Client: How does a binder grip a site made mostly of loops, where prolines and alanines offer only small nonpolar surfaces and much of the hydrogen bonding must go to exposed backbone? My target is a STAS domain-containing protein from Neisseriaceae, and my binder is a nanobody.

Target sequence: MHSECRDETVYLSGEVTVATVTAPLFHAYCQQLGYLKNSPAPAIDFSGVSQADSVCISLMATAKRSRPEAAWVFRGLPAGVAALAELYEVGGWITS

Starting nanobody: EVQLVESGGGLVQAGGSLRLSCVASGIDSNLEHAAWYRQPPGNERDWVATIKGEKLFYADSVKGRFTVSRDNAKNTLYLQMNSLEPEDTATYYCWDHKDRIWGQGTLVTVSS

Modelled complex:
Amino acid sequence: MHSECRDETVYLSGEVTVATVTAPLFHAYCQQLGYLKNSPAPAIDFSGVSQADSVCISLMATAKRSRPEAAWVFRGLPAGVAALAELYEVGGWITS
Amino acid sequence: EVQLVESGGGLVQAGGSLRLSCVASGIDSNLEHAAWYRQPPGNERDWVATIKGEKLFYADSVKGRFTVSRDNAKNTLYLQMNSLEPEDTATYYCWDHKDRIWGQGTLVTVSS
């Protein structure tokens, strides 16, 4: 997993799976969420993700818990993750 | 087109109170998910308070002193500011999530 923060958005790329999201990479992701603290509509963009699993749901949940008041935007999710979001009854988090 | 107009800013002594208003206008405008932000002179814009449906959220620095509310009949967001401190001096902005727009801001100056 690679993560980059620009323009009020955290961009994710590469393989974003339980096997690839290590503790250091998760920590770096959380630090990048901190750069969004003053954005009313912070975003996570998954369009650069080549492989994904349920850890993407955990990354979105982490973002929402850090700022429950914010109007989070989650975009560019692979169809498999979008289907998991519906299964977990959190499909309403995803921006089409 | 939706527009947000803030009002109620002004000069007030420390310990005083002000009530800010943000009127939303336009077709299908609402303030179901809306917020107050403030920009102190020479600093970044900071979050103050949010209303999200029936839920209210406050920054720690204003909790217990500020109250956010909404009047759906008037399509207006309010910020009641009590026990004002010089550190509350800022331009206050209204944000509407549905239309992703900012108001023009209203200046609040708190003198010691």

Consultant: Every contact and binding outcome here comes from predicted structures, with nothing measured. Numbering runs sequentially along each chain, without an antibody scheme.

At the start, binder W47, T50 and F57 gather around target E69, with F57 also covering target P68. Binder H33 and K52 hydrogen-bond to the backbone of target E69 and P68, respectively. Binder Y37, W95 and W102 meet target P40, while binder H33 and H97 rest against target A71.

Client: With that as the baseline, what's the likely effect of F57K in the binder's CDR2?

Consultant: Likely a loss in binding. Phenylalanine lies against target P68 and E69, whereas the lysine variant has no reliable placement. A flexible, charged chain is probably a poor substitute for a flat ring against proline, even with a glutamate nearby.

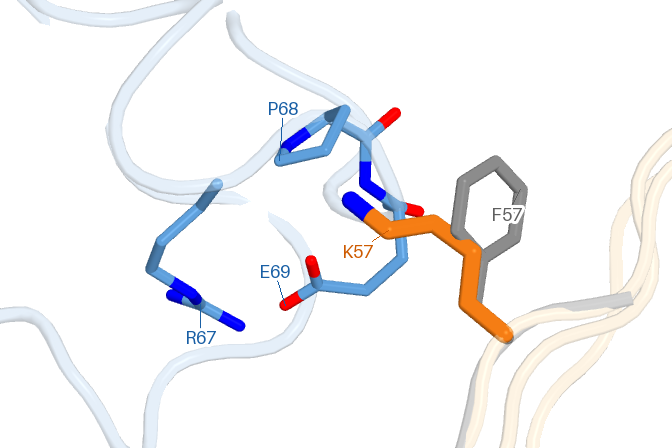
F57K laid onto the baseline's pose, with the old side chain gray, the new one orange, and target R67, P68 and E69 blue. Throughout, dashed lines are the polar contacts of just the one model drawn; the description keeps to bonds found in a majority of the models.

Client: True or false: F57Y makes the nanobody a weaker binder.

Consultant: False; predicted binding barely shifts. Tyrosine covers target P68 and E69 as phenylalanine does, suggesting that the ring does the work and the hydroxyl adds little. The baseline keeps F57.

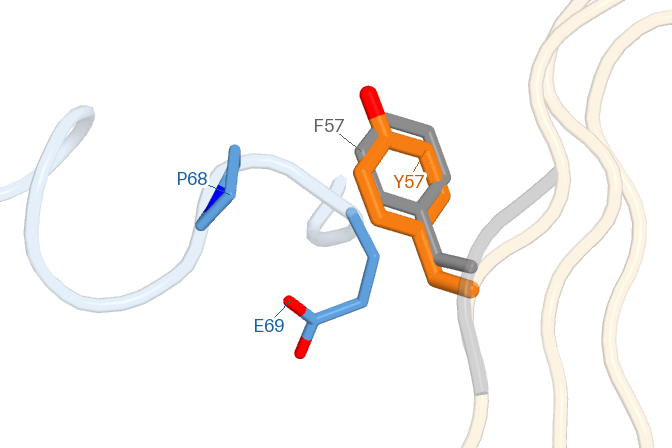
F57Y beside target P68 and E69.

Client: Is binding enhanced by T50N, also in CDR2?

Consultant: No, it is predicted to diminish. Threonine sits against target E69, and with asparagine no clear binding arrangement emerges. The longer, more polar amide may fit that space poorly.

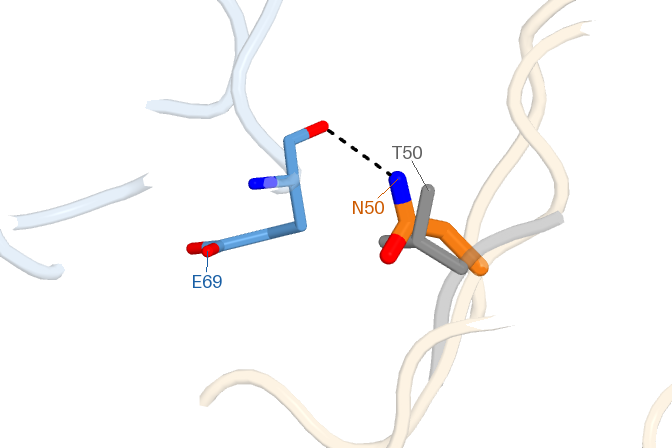
T50N beside target E69.

Client: Is D28P in CDR1, together with H97Y in CDR3, harmful or helpful to the complex?

Consultant: Helpful, by prediction, and this variant becomes the baseline. Binder position 28 makes no lasting target contact before or after. At 97, tyrosine extends histidine's contact with target A71 to A70.

Binder K52 gains a hydrogen bond to the backbone of target A70, and target N38 trades its bond with binder R45's backbone for bonds with binder D46 and the W47 backbone. The broader contact may help, but neither change can take the credit alone.

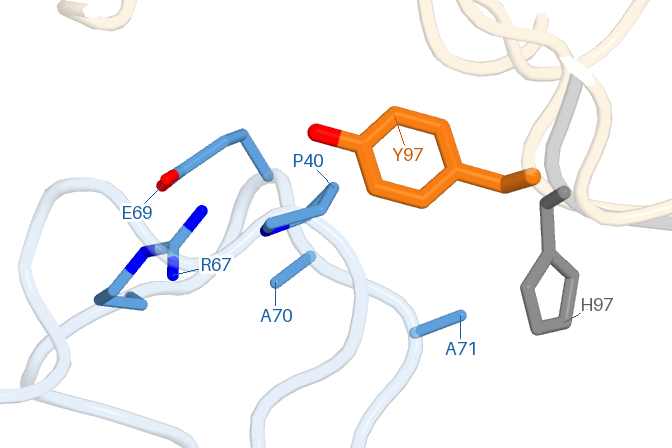
H97Y with target P40, R67, E69, A70 and A71.

Client: What should I expect from D99E in CDR3?

Consultant: Likely a gain in binding, so E99 joins the baseline. Glutamate keeps the charge and adds a methylene, but neither residue steadily touches the target. The contacts don't explain this gain.

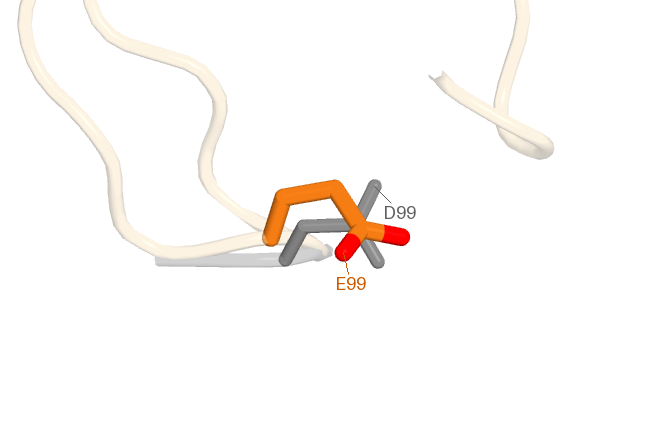
D99E, with no target residue close enough to be drawn.

Client: True or false: R100L in CDR3 weakens binding.

Consultant: True, predicted binding becomes much weaker. Arginine only grazes target A41 and V73, yet the leucine variant cannot be placed with confidence. Such slight contact hardly explains the loss; perhaps arginine supports the shape of CDR3.

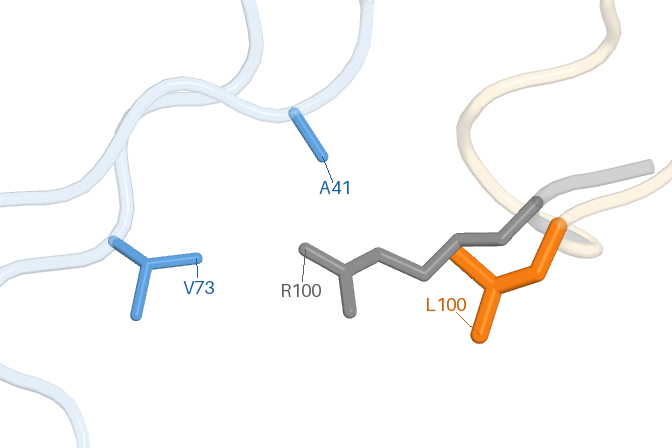
R100L laid onto the baseline's pose, beside target A41 and V73.

Client: Is binding enhanced by combining S29F and L31F in CDR1 with Y97A?

Consultant: Yes, it is predicted to improve, and all three carry forward. Binder positions 29 and 31 have no steady target contact in either form. Alanine at 97 just brushes target A71, where tyrosine covers A70 and A71, but binder W95 now reaches target A41 and A71.

Binder E44 takes over hydrogen bonding to target N38 from binder D46 and W47, and binder Y37 loses a bond to the backbone of target S39. A smaller residue at 97 may let the tryptophan settle closer, though the phenylalanines could contribute indirectly.

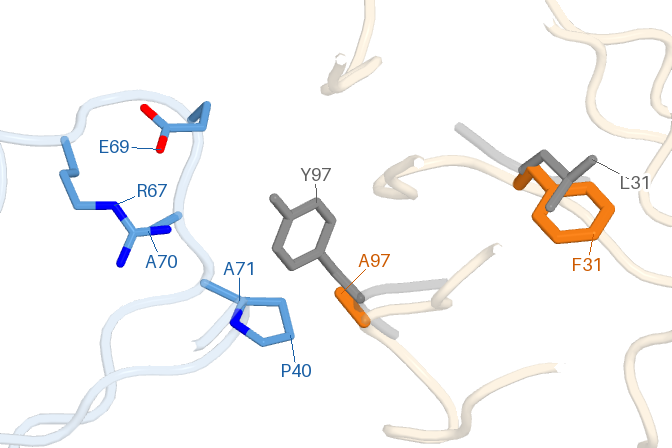
Y97A and L31F with target P40, R67, E69, A70 and A71.

Client: Is F57L with A97V harmful or helpful?

Consultant: Very harmful, in the prediction. The baseline has F57 against target P68 and E69 and A97 beside target A71, while this variant finds no convincing fit. Losing the flat ring or adding a branched side chain at 97 could be responsible.

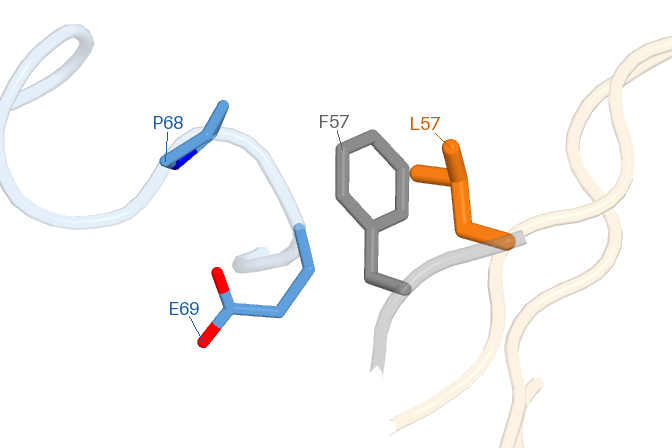
F57L beside target P68 and E69.

Client: What's the likely effect of T50H?

Consultant: Likely a large loss in binding. Histidine keeps threonine's contact with target E69, hydrogen-bonds to its backbone and reaches target P40. Binder Y37 also regains its bond to target S39. These added contacts don't explain the loss, though fitting a bulky polar ring here may cost more than they return.

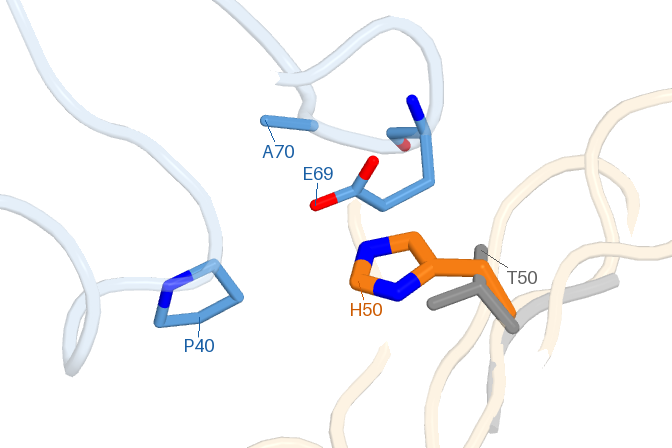
T50H with target P40, E69 and A70.

Client: True or false: T50Y with K52D makes a weaker binder.

Consultant: True, it is expected to be far weaker. In the baseline, both positions touch target E69, and binder K52 bonds to the backbone of target P68 and A70. The variant's placement is uncertain. Aspartate would remove the like-charge pairing with target K64, but it cannot donate hydrogen bonds to backbone carbonyls, and tyrosine may crowd position 50.

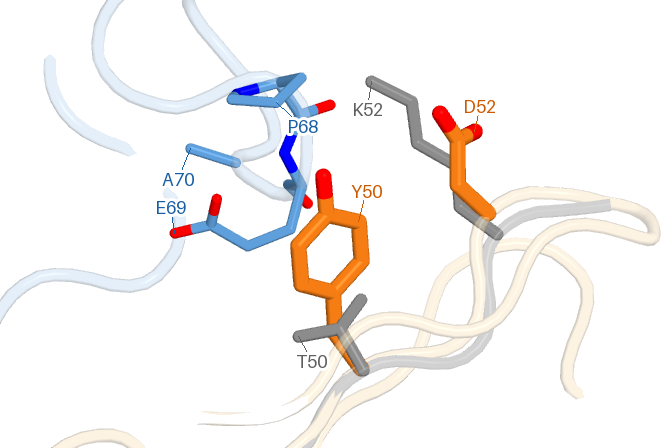
K52D and T50Y laid onto the baseline's pose, with target P68, E69 and A70.

Client: Does the variant with F57S, A97T and R100K bind better?

Consultant: No, predicted binding falls sharply, and no dependable arrangement remains. Serine lacks the ring that covers target P68 and E69, a plausible cause. The other changes alter light contacts with target A71, A41 and V73, and their share can't be separated.

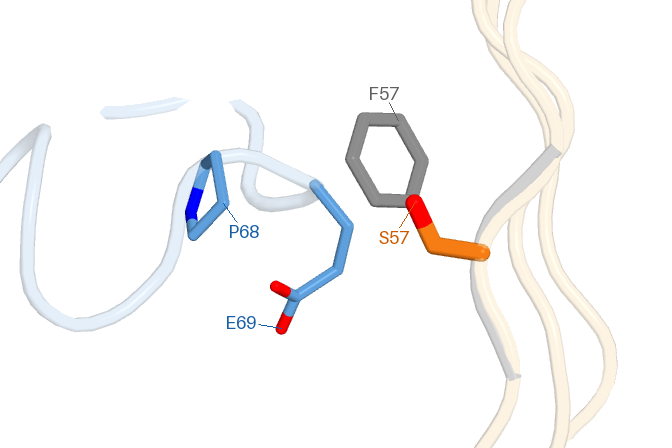
F57S laid onto the baseline's pose, beside target P68 and E69.

Client: Do T50N, A97T and R100Q together harm or help the complex?

Consultant: They are predicted to harm it badly. The old contacts with target E69, A71, A41 and V73 have no trustworthy counterparts in this variant. T50N is already unfavorable alone, and removing the arginine may compound that.

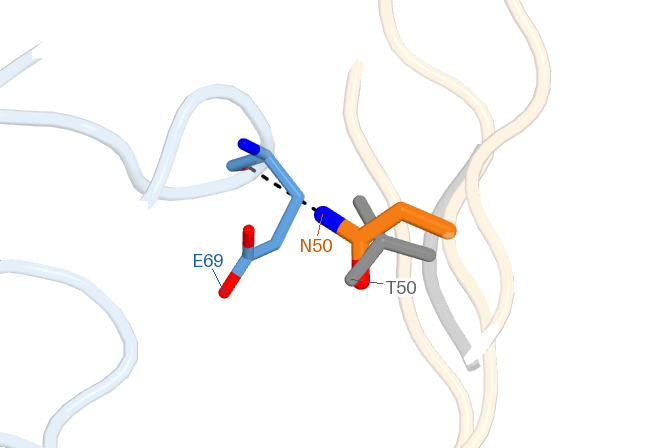
T50N next to target E69.

Client: What's the likely effect of A97S with E99Y?

Consultant: Likely no real change in binding, so the baseline stands. Serine skims target A71 as alanine does, and tyrosine at 99, like glutamate, has no steady partner on the target. Keeping position 97 small may be why the pair is tolerated.

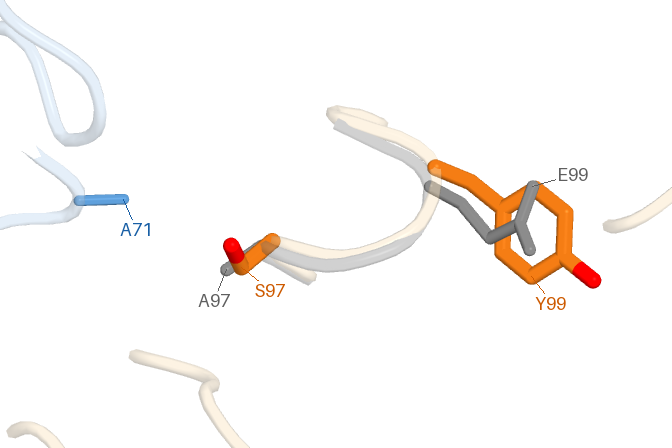
A97S and E99Y with target A71.

Client: True or false: H33W in CDR1, with T50V, weakens binding.

Consultant: True, and the predicted loss is large. Binder H33 bonds to the backbone of target E69 and leans on target A71, while binder T50 touches that same glutamate. The variant has no well-defined position on the target. Tryptophan may be too large to preserve the bond, and valine keeps threonine's shape but drops its hydroxyl.

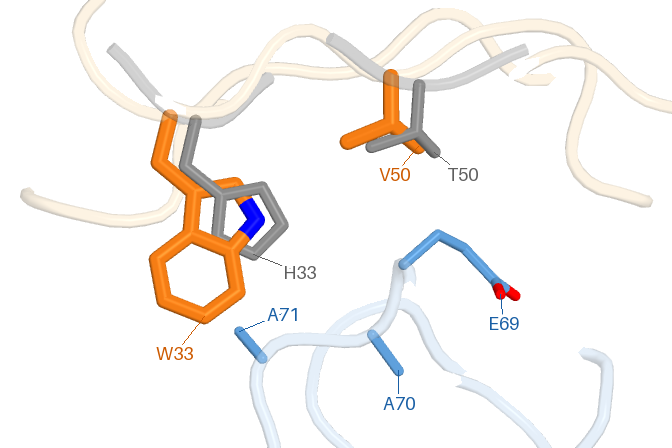
H33W and T50V with target E69, A70 and A71.

Client: Is binding enhanced by K52W with R100K?

Consultant: No, it is predicted to be greatly diminished, and the new contacts can't be assigned reliably. Tryptophan probably cannot reproduce lysine's bonds to the backbone of both target P68 and A70. Lysine at 100, where arginine skims target A41 and V73, keeps the charge but may still add to the loss.

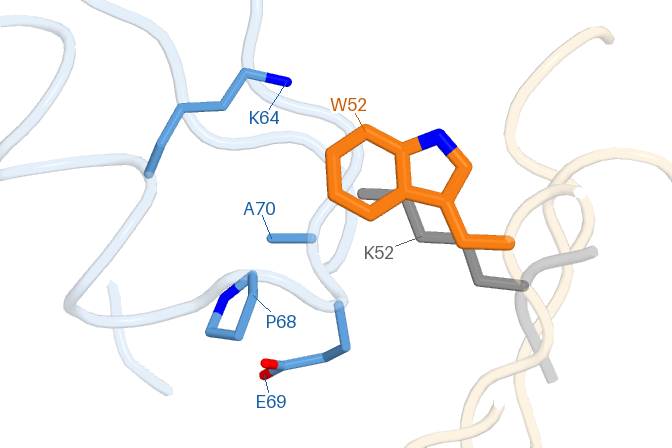
K52W with target K64, P68, E69 and A70.

Client: Is the combination of T50D, W95Y and R100Y harmful or helpful?

Consultant: Strongly harmful, as modelled, with no credible bound arrangement. Aspartate would put a negative charge beside target E69, and tyrosine at 95 in CDR3 offers less surface than tryptophan to target P40, A41 and A71. The arginine near target A41 and V73 goes too, so any of these could matter.

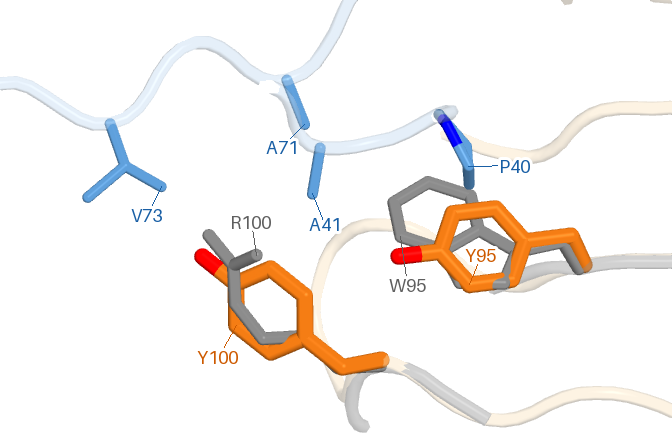
R100Y and W95Y laid onto the baseline's pose, with target P40, A41, A71 and V73.

Client: What should I expect from T50I, F57Y and R100T together?

Consultant: Likely a steep loss in binding. Whether the contacts with target P68, E69, A41 and V73 survive is unclear, because the variant can't be placed reliably. F57Y alone is about neutral in the starting design, so suspicion falls on the bulkier residue at 50 and the missing arginine.

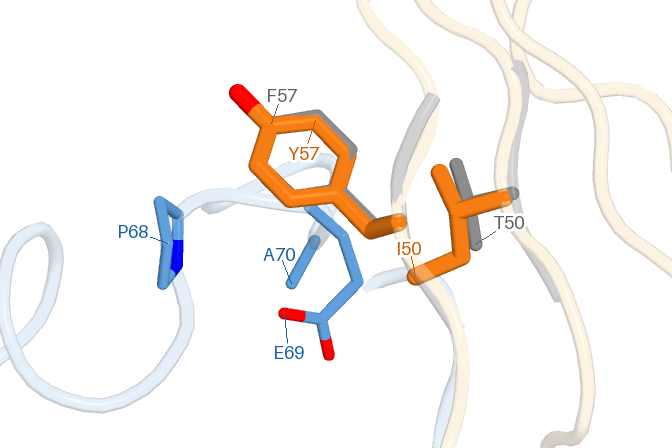
F57Y and T50I laid onto the baseline's pose, with target P68, E69 and A70.

Client: True or false: F57R makes a weaker binder.

Consultant: True, far weaker by prediction. Arginine still lies along target P68 and E69, but no salt bridge appears, and binder K52 loses its bond to the backbone of target A70. As with lysine, positive charge seems unable to replace the ring.

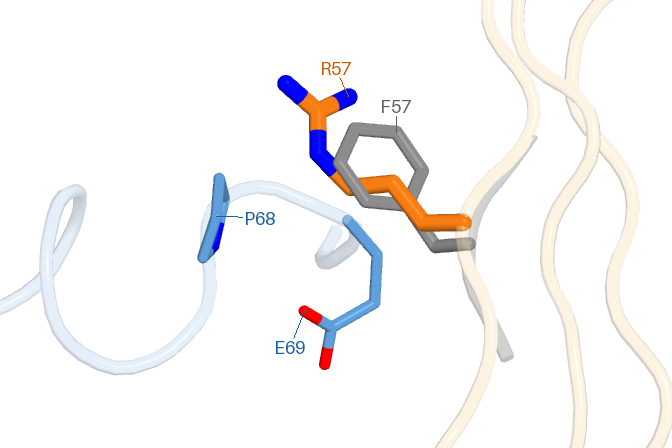
F57R beside target P68 and E69.

Client: Is binding enhanced by F57W with A97V?

Consultant: No, computed binding drops a long way. Tryptophan retains the contacts with target P68 and E69, and valine, like alanine, only brushes target A71. Target N38 switches its hydrogen bond from binder E44 to binder W47's backbone.

Binder K52 is no longer close to target K64, but also loses its bond to target P68. Extra bulk may disturb the fit, although A97V is never seen alone and either change could be responsible.

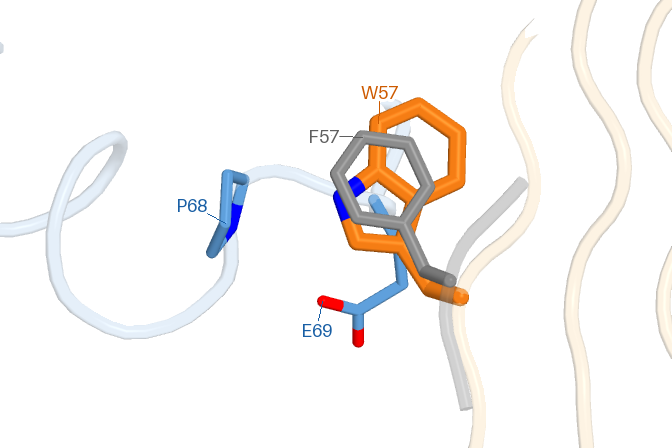
F57W beside target P68 and E69.

Client: Which design comes out best overall?

Consultant: The one carrying D28P, S29F, L31F, H97A and D99E relative to the start. It is predicted to bind far better than the starting nanobody, with moderate confidence in its modelled interface.

Final sequence: EVQLVESGGGLVQAGGSLRLSCVASGIPFNFEHAAWYRQPPGNERDWVATIKGEKLFYADSVKGRFTVSRDNAKNTLYLQMNSLEPEDTATYYCWDAKERIWGQGTLVTVSS

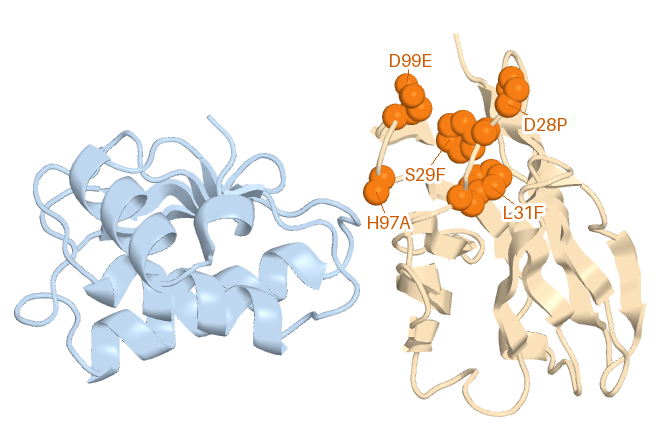
The whole final complex, with the target pale blue, the binder pale orange and side chains that differ from the start as orange spheres.

Client: So what does this target want from a binder?

Consultant: The predictions favor aromatic rings against its prolines and hydrogen-bond donors facing its loop backbone. Binder Y37, W95 and W102 cover target P40, with W95 also reaching target A41 and A71. Binder Y37 and E44 add hydrogen bonds to target R67 and N38, respectively.

Around target P68 to A70, they favor phenylalanine or tyrosine at binder position 57, compact threonine at 50 alongside W47, and H33 and K52 as donors, though those two are only replaced in combination with other changes. In CDR3, they favor alanine or serine at 97 in the final setting, and arginine at 100 despite its light contact.

They argue against positive charge at binder position 57, larger residues at 50, and giving up K52 merely because target K64 is near. Extra contacts alone are a poor guide, since T50H adds them and loses predicted binding, while D99E gains it without any.